# Editing a Minibinder Against SseB

The target is the SseB protein N-terminal domain-containing protein from Microterricola.

Target sequence: MSAARPATALERAIARAQQGSISPVTLLWTLSASEIVLLGMEKPPAGALPSSPFLLEDGAKTLLALFTHEDRAQPFLEANPATAPVSGMTVLTRLPDGLGIIVNPGSRLGCEIPAASISEFVEELLSTVIEGSDHAARADAHAVGLRPRIASPCTAQLV

Starting binder: METLRRLLDKYEAEVEESGDDEDRLLYAIFKDIFQFLELYEEDDDDDDEDFRRVRDRLMEYIRAALDARRRRRRRR

Modelled complex:
Amino acid sequence: MSAARPATALERAIARAQQGSISPVTLLWTLSASEIVLLGMEKPPAGALPSSPFLLEDGAKTLLALFTHEDRAQPFLEANPATAPVSGMTVLTRLPDGLGIIVNPGSRLGCEIPAASISEFVEELLSTVIEGSDHAARADAHAVGLRPRIASPCTAQLV
Amino acid sequence: METLRRLLDKYEAEVEESGDDEDRLLYAIFKDIFQFLELYEEDDDDDDEDFRRVRDRLMEYIRAALDARRRRRRRR
């Protein structure tokens, strides 16, 4: 009857971003706070990224596939049998340069995040969180102010 | 959510006093996040555990960022 309903906070953020109701930056913050699923060929150590992760190639760009929960990964498990639950923060902070992200490929509740947008988010905004958390005890650690370049709009190209 | 609202109200006052463009941008971002969270707080049949976890982590991240900005503002 109806389209798939959002099942997680991240899926709700994706739906809102598709409607233009929240900013792409809000979507990225929500991703950073979310638990997500990666796929690969071999199960990694707990909390680590898979060594052979499920990637999608679209012309010149390569995208790391993430899933908001295991049900979204179901169509891809036969070819990528290892699941790895990880935090979005870990993915965003450890993502190799030049890699974009595709969330829930093939789903109406999916979106693509360009590599440049991830780099800007991590460099300008997320580093403030790391610096202000339990990891960052240094006062005056950086004189560099927050000058976030607005991330590219979230694209929901894969529906 | 009341704790985050109080933090944002306090930060808004600090931003108005300072006039710092970076603080204005950061406030706008966090306000947008707060409004997003408010929408899903009102939907009681949500999958509450995942939402609560995400909400709590976002609140933690926002507090950490604001504390770091406050420490820098106290320095000359």

Every structure and binding outcome here is predicted by computation, not measured.

## I29V and D46N

The binder's I29, in helix 2, rests against the target's V25 and L125, while loop residue D46 has no lasting contact. Would I29V with D46N hurt the binder's grip?

No, predicted binding holds about steady, and the starting design remains the current lead. The shorter valine keeps the target's V25 but loses L125, suggesting that this extra reach is dispensable.

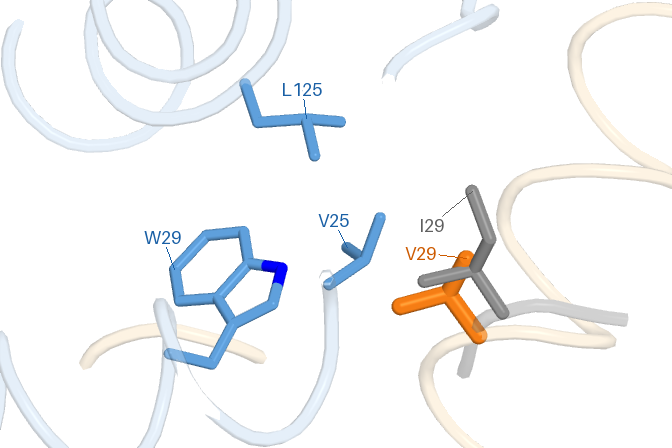
I29V beside target V25, W29 and L125, with the old side chain gray, the new one orange and target residues blue. Throughout, dashed lines are the polar contacts of just the one model drawn; a bond that most other predictions lack is treated as absent in the text.

## D50F and Y61L

In helix 3, the binder's D50 touches the target's T8 and hydrogen-bonds to the A9 backbone. Binder Y61 lies against target W29, S32, A33, M89 and V129. Is binding worse or better with D50F and Y61L?

Far worse, by prediction, so both are dropped. No reliable binding arrangement emerges. Phenylalanine cannot make aspartate's hydrogen bond, and leucine lacks tyrosine's broad ring, so either could be responsible.

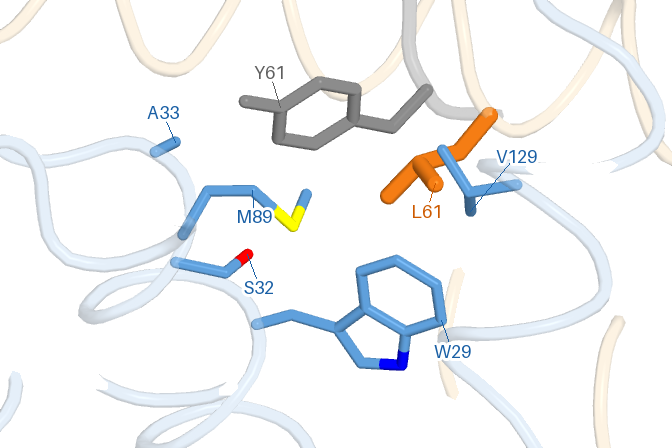
Y61L laid onto the earlier design's pose, with target W29, S32, A33, M89 and V129.

## D43E and D44V

The binder's D43, at the end of helix 2, forms a salt bridge with the target's R12. The adjoining loop residue D44 makes no steady contact. Could D43E with D44V boost affinity?

Yes, the prediction improves, and this variant becomes the current lead. E43 bridges to both R12 and R16 on the target, while V44 only grazes R12. Glutamate's extra methylene plausibly carries the charge within reach of more arginine, though the step does not separate the edits.

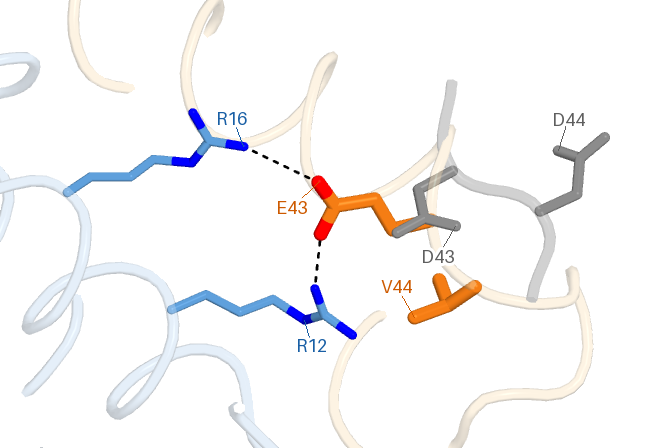
D43E and D44V with target R12 and R16.

## R57L and L58Y

In helix 3, the binder's R57 hydrogen-bonds to the target's A33 backbone and pairs with E35. Its neighbor L58 nestles against target W29 and A33. Are R57L and L58Y harmful or helpful to the complex?

Very harmful in the prediction, and neither is kept. The binder shifts, L57 retains only its packing on target A33, and Y58 finds no stable partner. Lost charge pairing and an ill-fitting ring are both plausible causes.

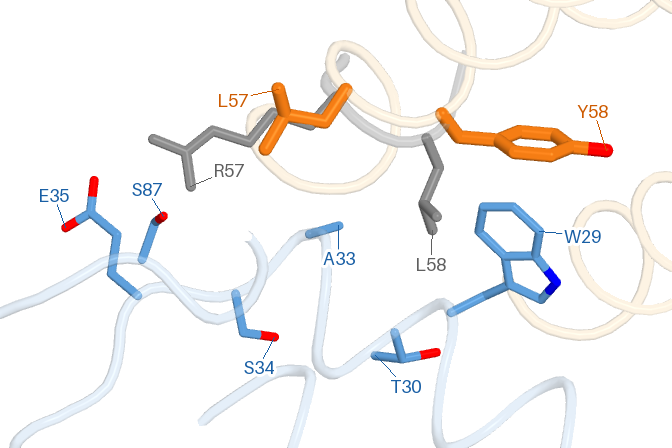
R57L and L58Y near target W29, A33 and E35.

## L25Q and R71S

The binder's L25, in helix 2, just brushes the target's L146, and R71 in helix 3 has no regular partner. Is the L25Q, R71S variant a stronger binder than the current lead?

No, it is predicted to be about equivalent, and the lead stands. Neither new residue settles against the target, so both positions seem peripheral.

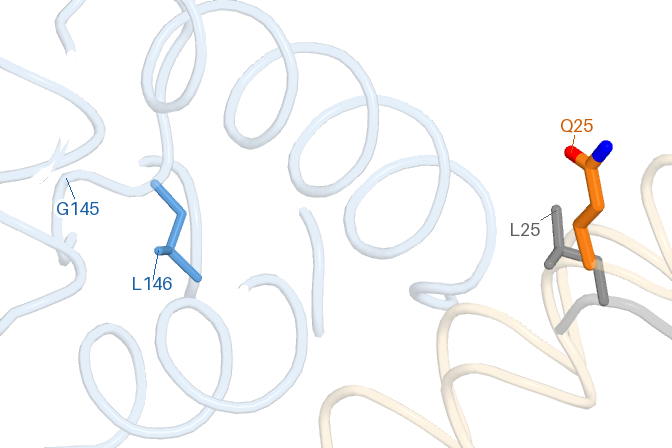
L25Q with target G145 and L146.

## L26A and R57M

The binder's L26, in helix 2, lightly touches the target's L125, while R57 bonds to target A33 and E35. Before L26A and R57M go on the order sheet, do they hurt binding?

Yes, predicted binding suffers badly, and both are set aside. Binder A26 loses touch, M57 only leans on target A33, and binder R53 leaves target E35. Like leucine, methionine offers bulk without charge, which hints that arginine's polar end matters here, although neither replacement is tested alone.

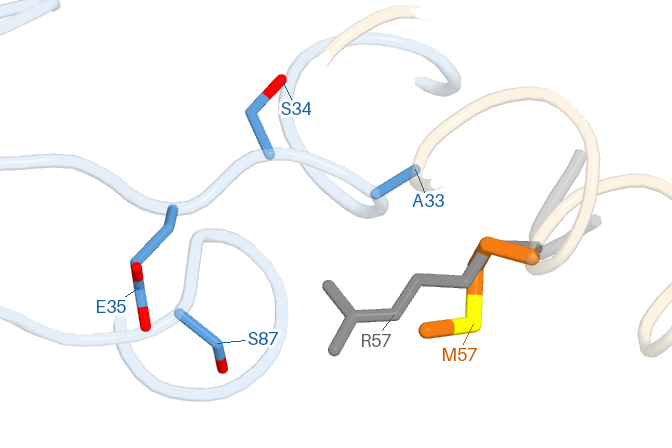
R57M near target A33, S34 and E35.

## D67N and A68R

Farther along helix 3, the binder's D67 has no steady contact and A68 skims the target's T128. Would D67N with A68R weaken the binder's hold?

No, they are predicted to improve it, and both join the current lead. R68 hydrogen-bonds to target T128 and lies along T128 and E131, while N67 stays free. Arginine's reach and charge probably suit this polar, acidic patch.

The binder also repositions. Its L26 and I29 gain contact with target W29, while its D32 gives up hydrogen bonds to target S23 and T26, so the benefit may extend beyond the edited site.

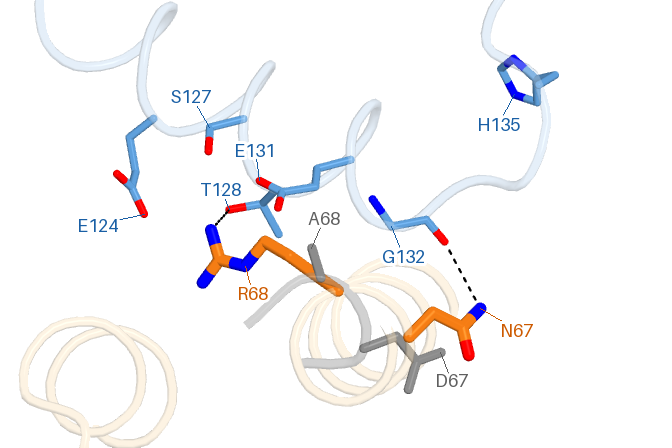
A68R and D67N near target E124, T128 and E131.

## T3R and D45P

Neither the binder's T3, in helix 1, nor its loop residue D45 has a lasting target contact. Does binding get worse or better with T3R and D45P?

The prediction is much worse, so the lead is unchanged. The new residues also stay off the target, and the binder shifts. Contacts do not explain the loss, though proline might constrain the loop between the binding helices.

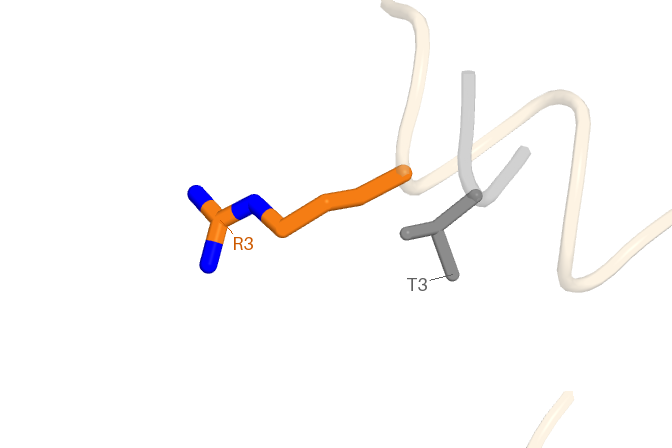
T3R, with no target residue close enough to draw.

## F30W and Y40V

In helix 2, the binder's F30 meets the target's W29, and Y40 covers target T8, A9 and R12. Could F30W with Y40V raise affinity?

No, it is expected to stay roughly level, and the edits are not retained. The binder shifts, but its W30 still meets the target's W29, while V40 keeps only R12. A large ring at 40 appears optional, at least alongside W30.

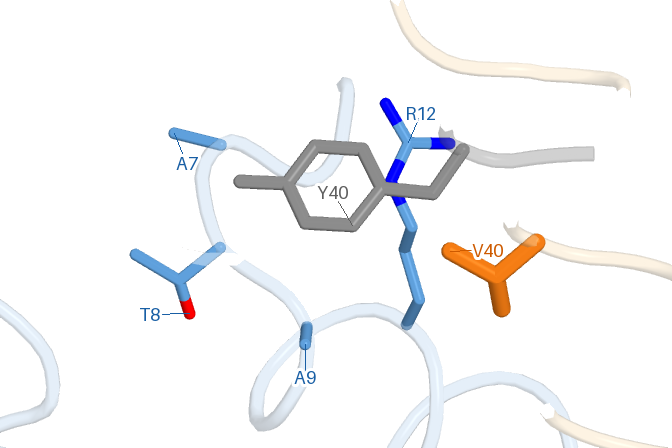
Y40V with target A7, T8, A9 and R12.

## I29Q and A64L

The binder's I29 now sits against the target's V25, T26 and W29. Binder A64, in helix 3, makes glancing contact with target T128 and V129. Do I29Q and A64L harm or help the complex?

They harm it greatly in the prediction and are discarded. Q29 touches target V25 and hydrogen-bonds to W29, and L64 presses on V129. Despite these contacts, a polar amide may suit the greasy patch poorly, or leucine may crowd a close approach.

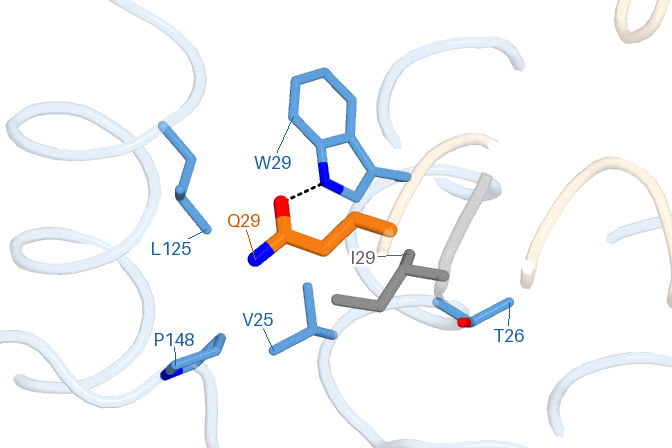
I29Q near target V25, T26 and W29.

## F36P and A64R

The binder's F36, in helix 2, fits among the target's A9, A13, R16 and T30, while A64 sits lightly by target T128 and V129. Does the F36P, A64R variant bind more strongly than the current lead?

No, its predicted binding is far weaker, and the lead stays. In a shifted pose, P36 touches target I22 and T26, and R64 hydrogen-bonds to the V129 backbone. Proline removes the ring and tends to kink helices, a likely cost, though arginine's bulk may contribute.

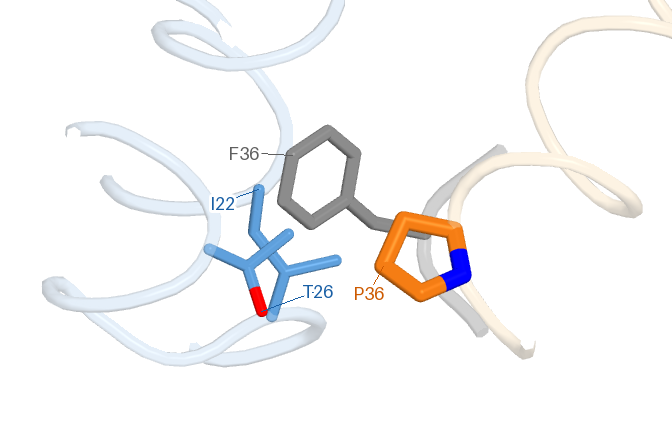
F36P with target I22 and T26, the old binder laid onto the new pose.

## E43Y and R53N

In the current lead, binder E43 forms salt bridges with the target's R5 and R12, and binder R53 in helix 3 forms one with target E35. Before we order E43Y with R53N, will binding suffer?

Yes, it is predicted to weaken, so neither is adopted. Y43 merely rests on target R12, and N53 hardly reaches A33 and E35. Both edits remove a complementary charge, which probably explains the decline.

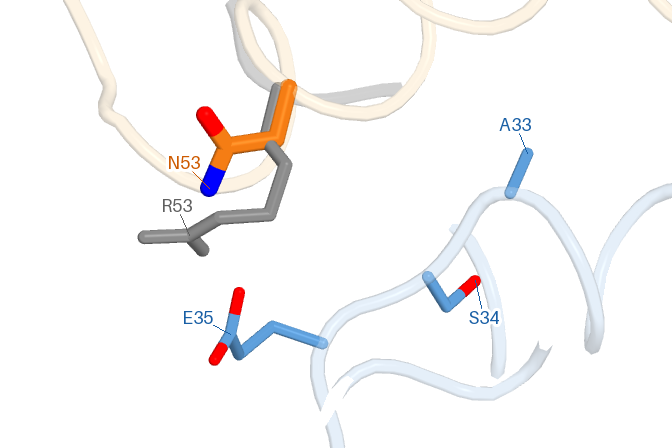
R53N with target A33, S34 and E35.

## I33T and Y40L

The binder's I33, in helix 2, lies on the target's T26 and W29, and Y40 spans target T8, A9 and R12. Would I33T with Y40L loosen the grip?

Yes, modelled binding weakens, and the lead holds. As the binder shifts, T33 hydrogen-bonds to target T26 but loses W29, while L40 keeps A9 and R12. Since valine was tolerated at 40, suspicion falls more on the loss of hydrophobic packing at 33.

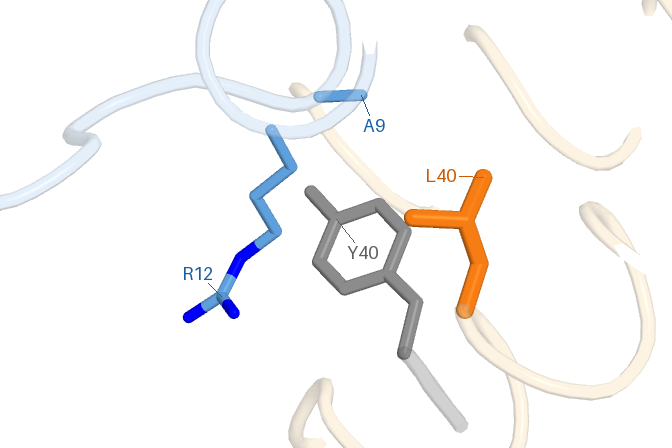
Y40L with target A9 and R12, the old binder laid onto the new pose.

## A64D and R75E

The binder's A64 grazes the target's T128 and V129, and R75, near the end of helix 3, has no stable contact. Is binding worse or better with A64D and R75E?

Worse, as computed, and both are left behind. The pose shifts, yet D64 still grazes the same residues and E75 stays free. The contacts say little, but added negative charge may be unwelcome near this acidic target helix.

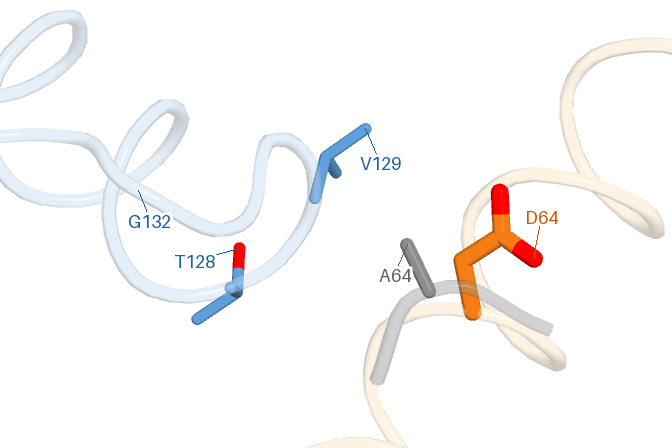
A64D with target T128, V129 and G132.

## F30Y and Y61W

Binder F30 touches the target's W29. Binder Y61 fills a largely hydrophobic site formed by target W29, A33, M89, L125 and V129, and hydrogen-bonds to S32. Could F30Y with Y61W boost affinity?

No, predicted affinity falls, and the lead is retained. The binder moves and Y30 loses target W29. W61 stays in the site but gives up L125 and the hydrogen bonds to S32, suggesting that tyrosine's shape and hydroxyl fit better. Either edit could carry the cost.

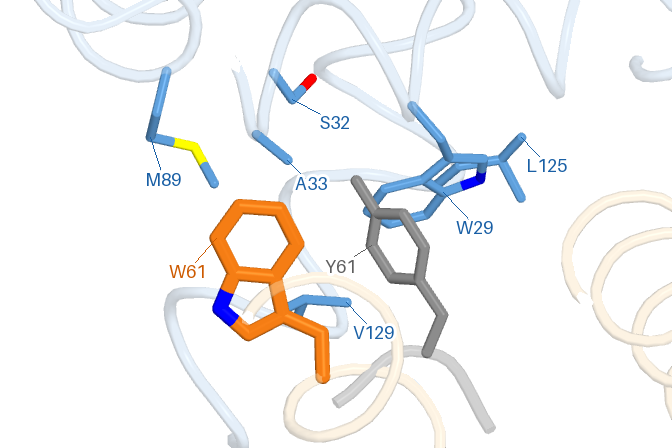
Y61W among target W29, S32, A33, M89, L125 and V129.

## F30A and L39Y

In helix 2, binder F30 leans on the target's W29, and L39 only just reaches target R16. Are F30A and L39Y harmful or helpful?

Strongly harmful, the prediction says, so neither goes forward. The pose changes, and Y39 settles on target R16 while A30 loses contact. Among the replacements at 30, only tryptophan keeps target W29, and only its variant holds level, which suggests that this contact matters.

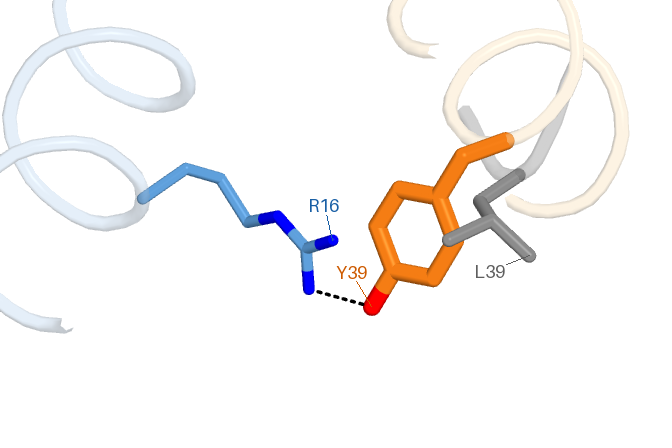
L39Y with target R16, the old binder laid onto the new pose.

## F36Y and A64I

Binder F36 sits among the target's A9, A13, R16 and T30, with binder A64 close to target T128 and V129. Is the F36Y, A64I variant stronger than the current lead?

No, it is predicted to bind far more weakly and is not kept. The binder shifts, Y36 meets target A13, I22 and T26, and I64 packs against V129. The added hydroxyl may not fit, or position 64 may lack room, since every larger residue tried there accompanies a decline.

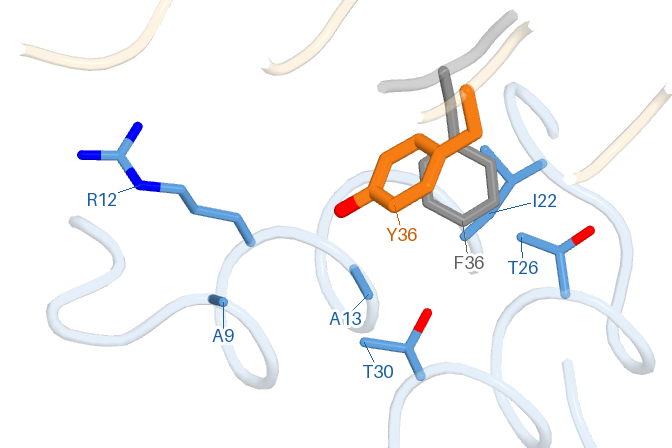
F36Y near target A9, A13, I22, T26 and T30.

## L37Q and N67Q

The binder's L37, in helix 2, brushes the target's A9, while N67 in helix 3 has no steady partner. Before L37Q and N67Q reach the order sheet, do they hurt binding?

Yes, predicted binding drops sharply, and the lead remains. Neither glutamine engages the target, and the binder shifts, its I29 leaving target V25 and T26. Direct contacts explain little, but L37 may help pack the binder's own core.

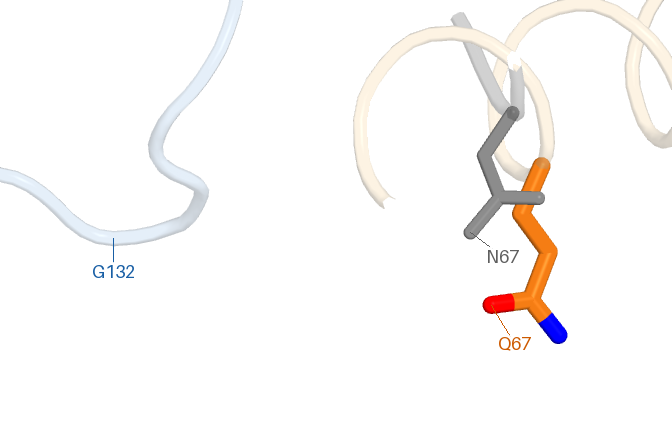
N67Q with target G132.

## What this target wants from a binder

The best design carries D43E, D44V, D67N and A68R. It is predicted to bind far better than the start, with a confidently modelled interface.

Final binder: METLRRLLDKYEAEVEESGDDEDRLLYAIFKDIFQFLELYEEEVDDDDEDFRRVRDRLMEYIRAALNRRRRRRRRR

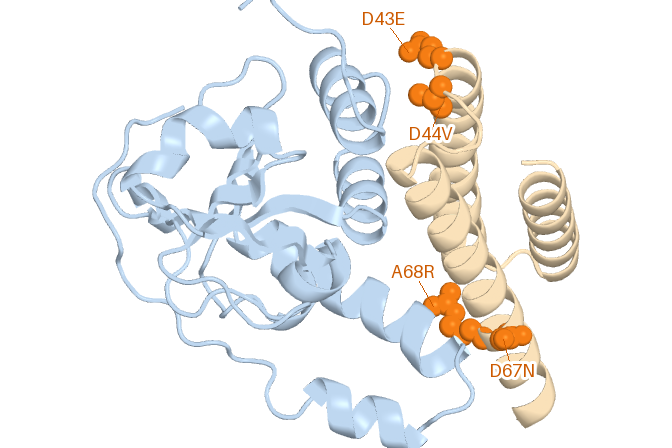
The final complex, with the target pale blue, the binder pale orange and side chains that differ from the start as orange spheres.

The predictions favor a hydrophobic center around the target's W29, built from the binder's L26, I29, F30, I33 and Y61. Tyrosine at 61 also hydrogen-bonds to target S32, and binder F36 extends the packing toward target A13 and T30.

Around that center, they favor complementary polar residues: binder E43 facing the target's arginines, D50 at the target's A9 backbone, R53 and R57 near target A33 and E35, and R68 against target T128 and E131. Binder positions 25, 40, 46 and 71 appear more forgiving.

Because the edits come in pairs, blame on any single one is an inference. Still, the predictions argue against removing those charges, putting polar residues at binder positions 29, 33 or 37, replacing F36 or Y61, enlarging A64, or introducing proline into helix 2 or the loop that follows it.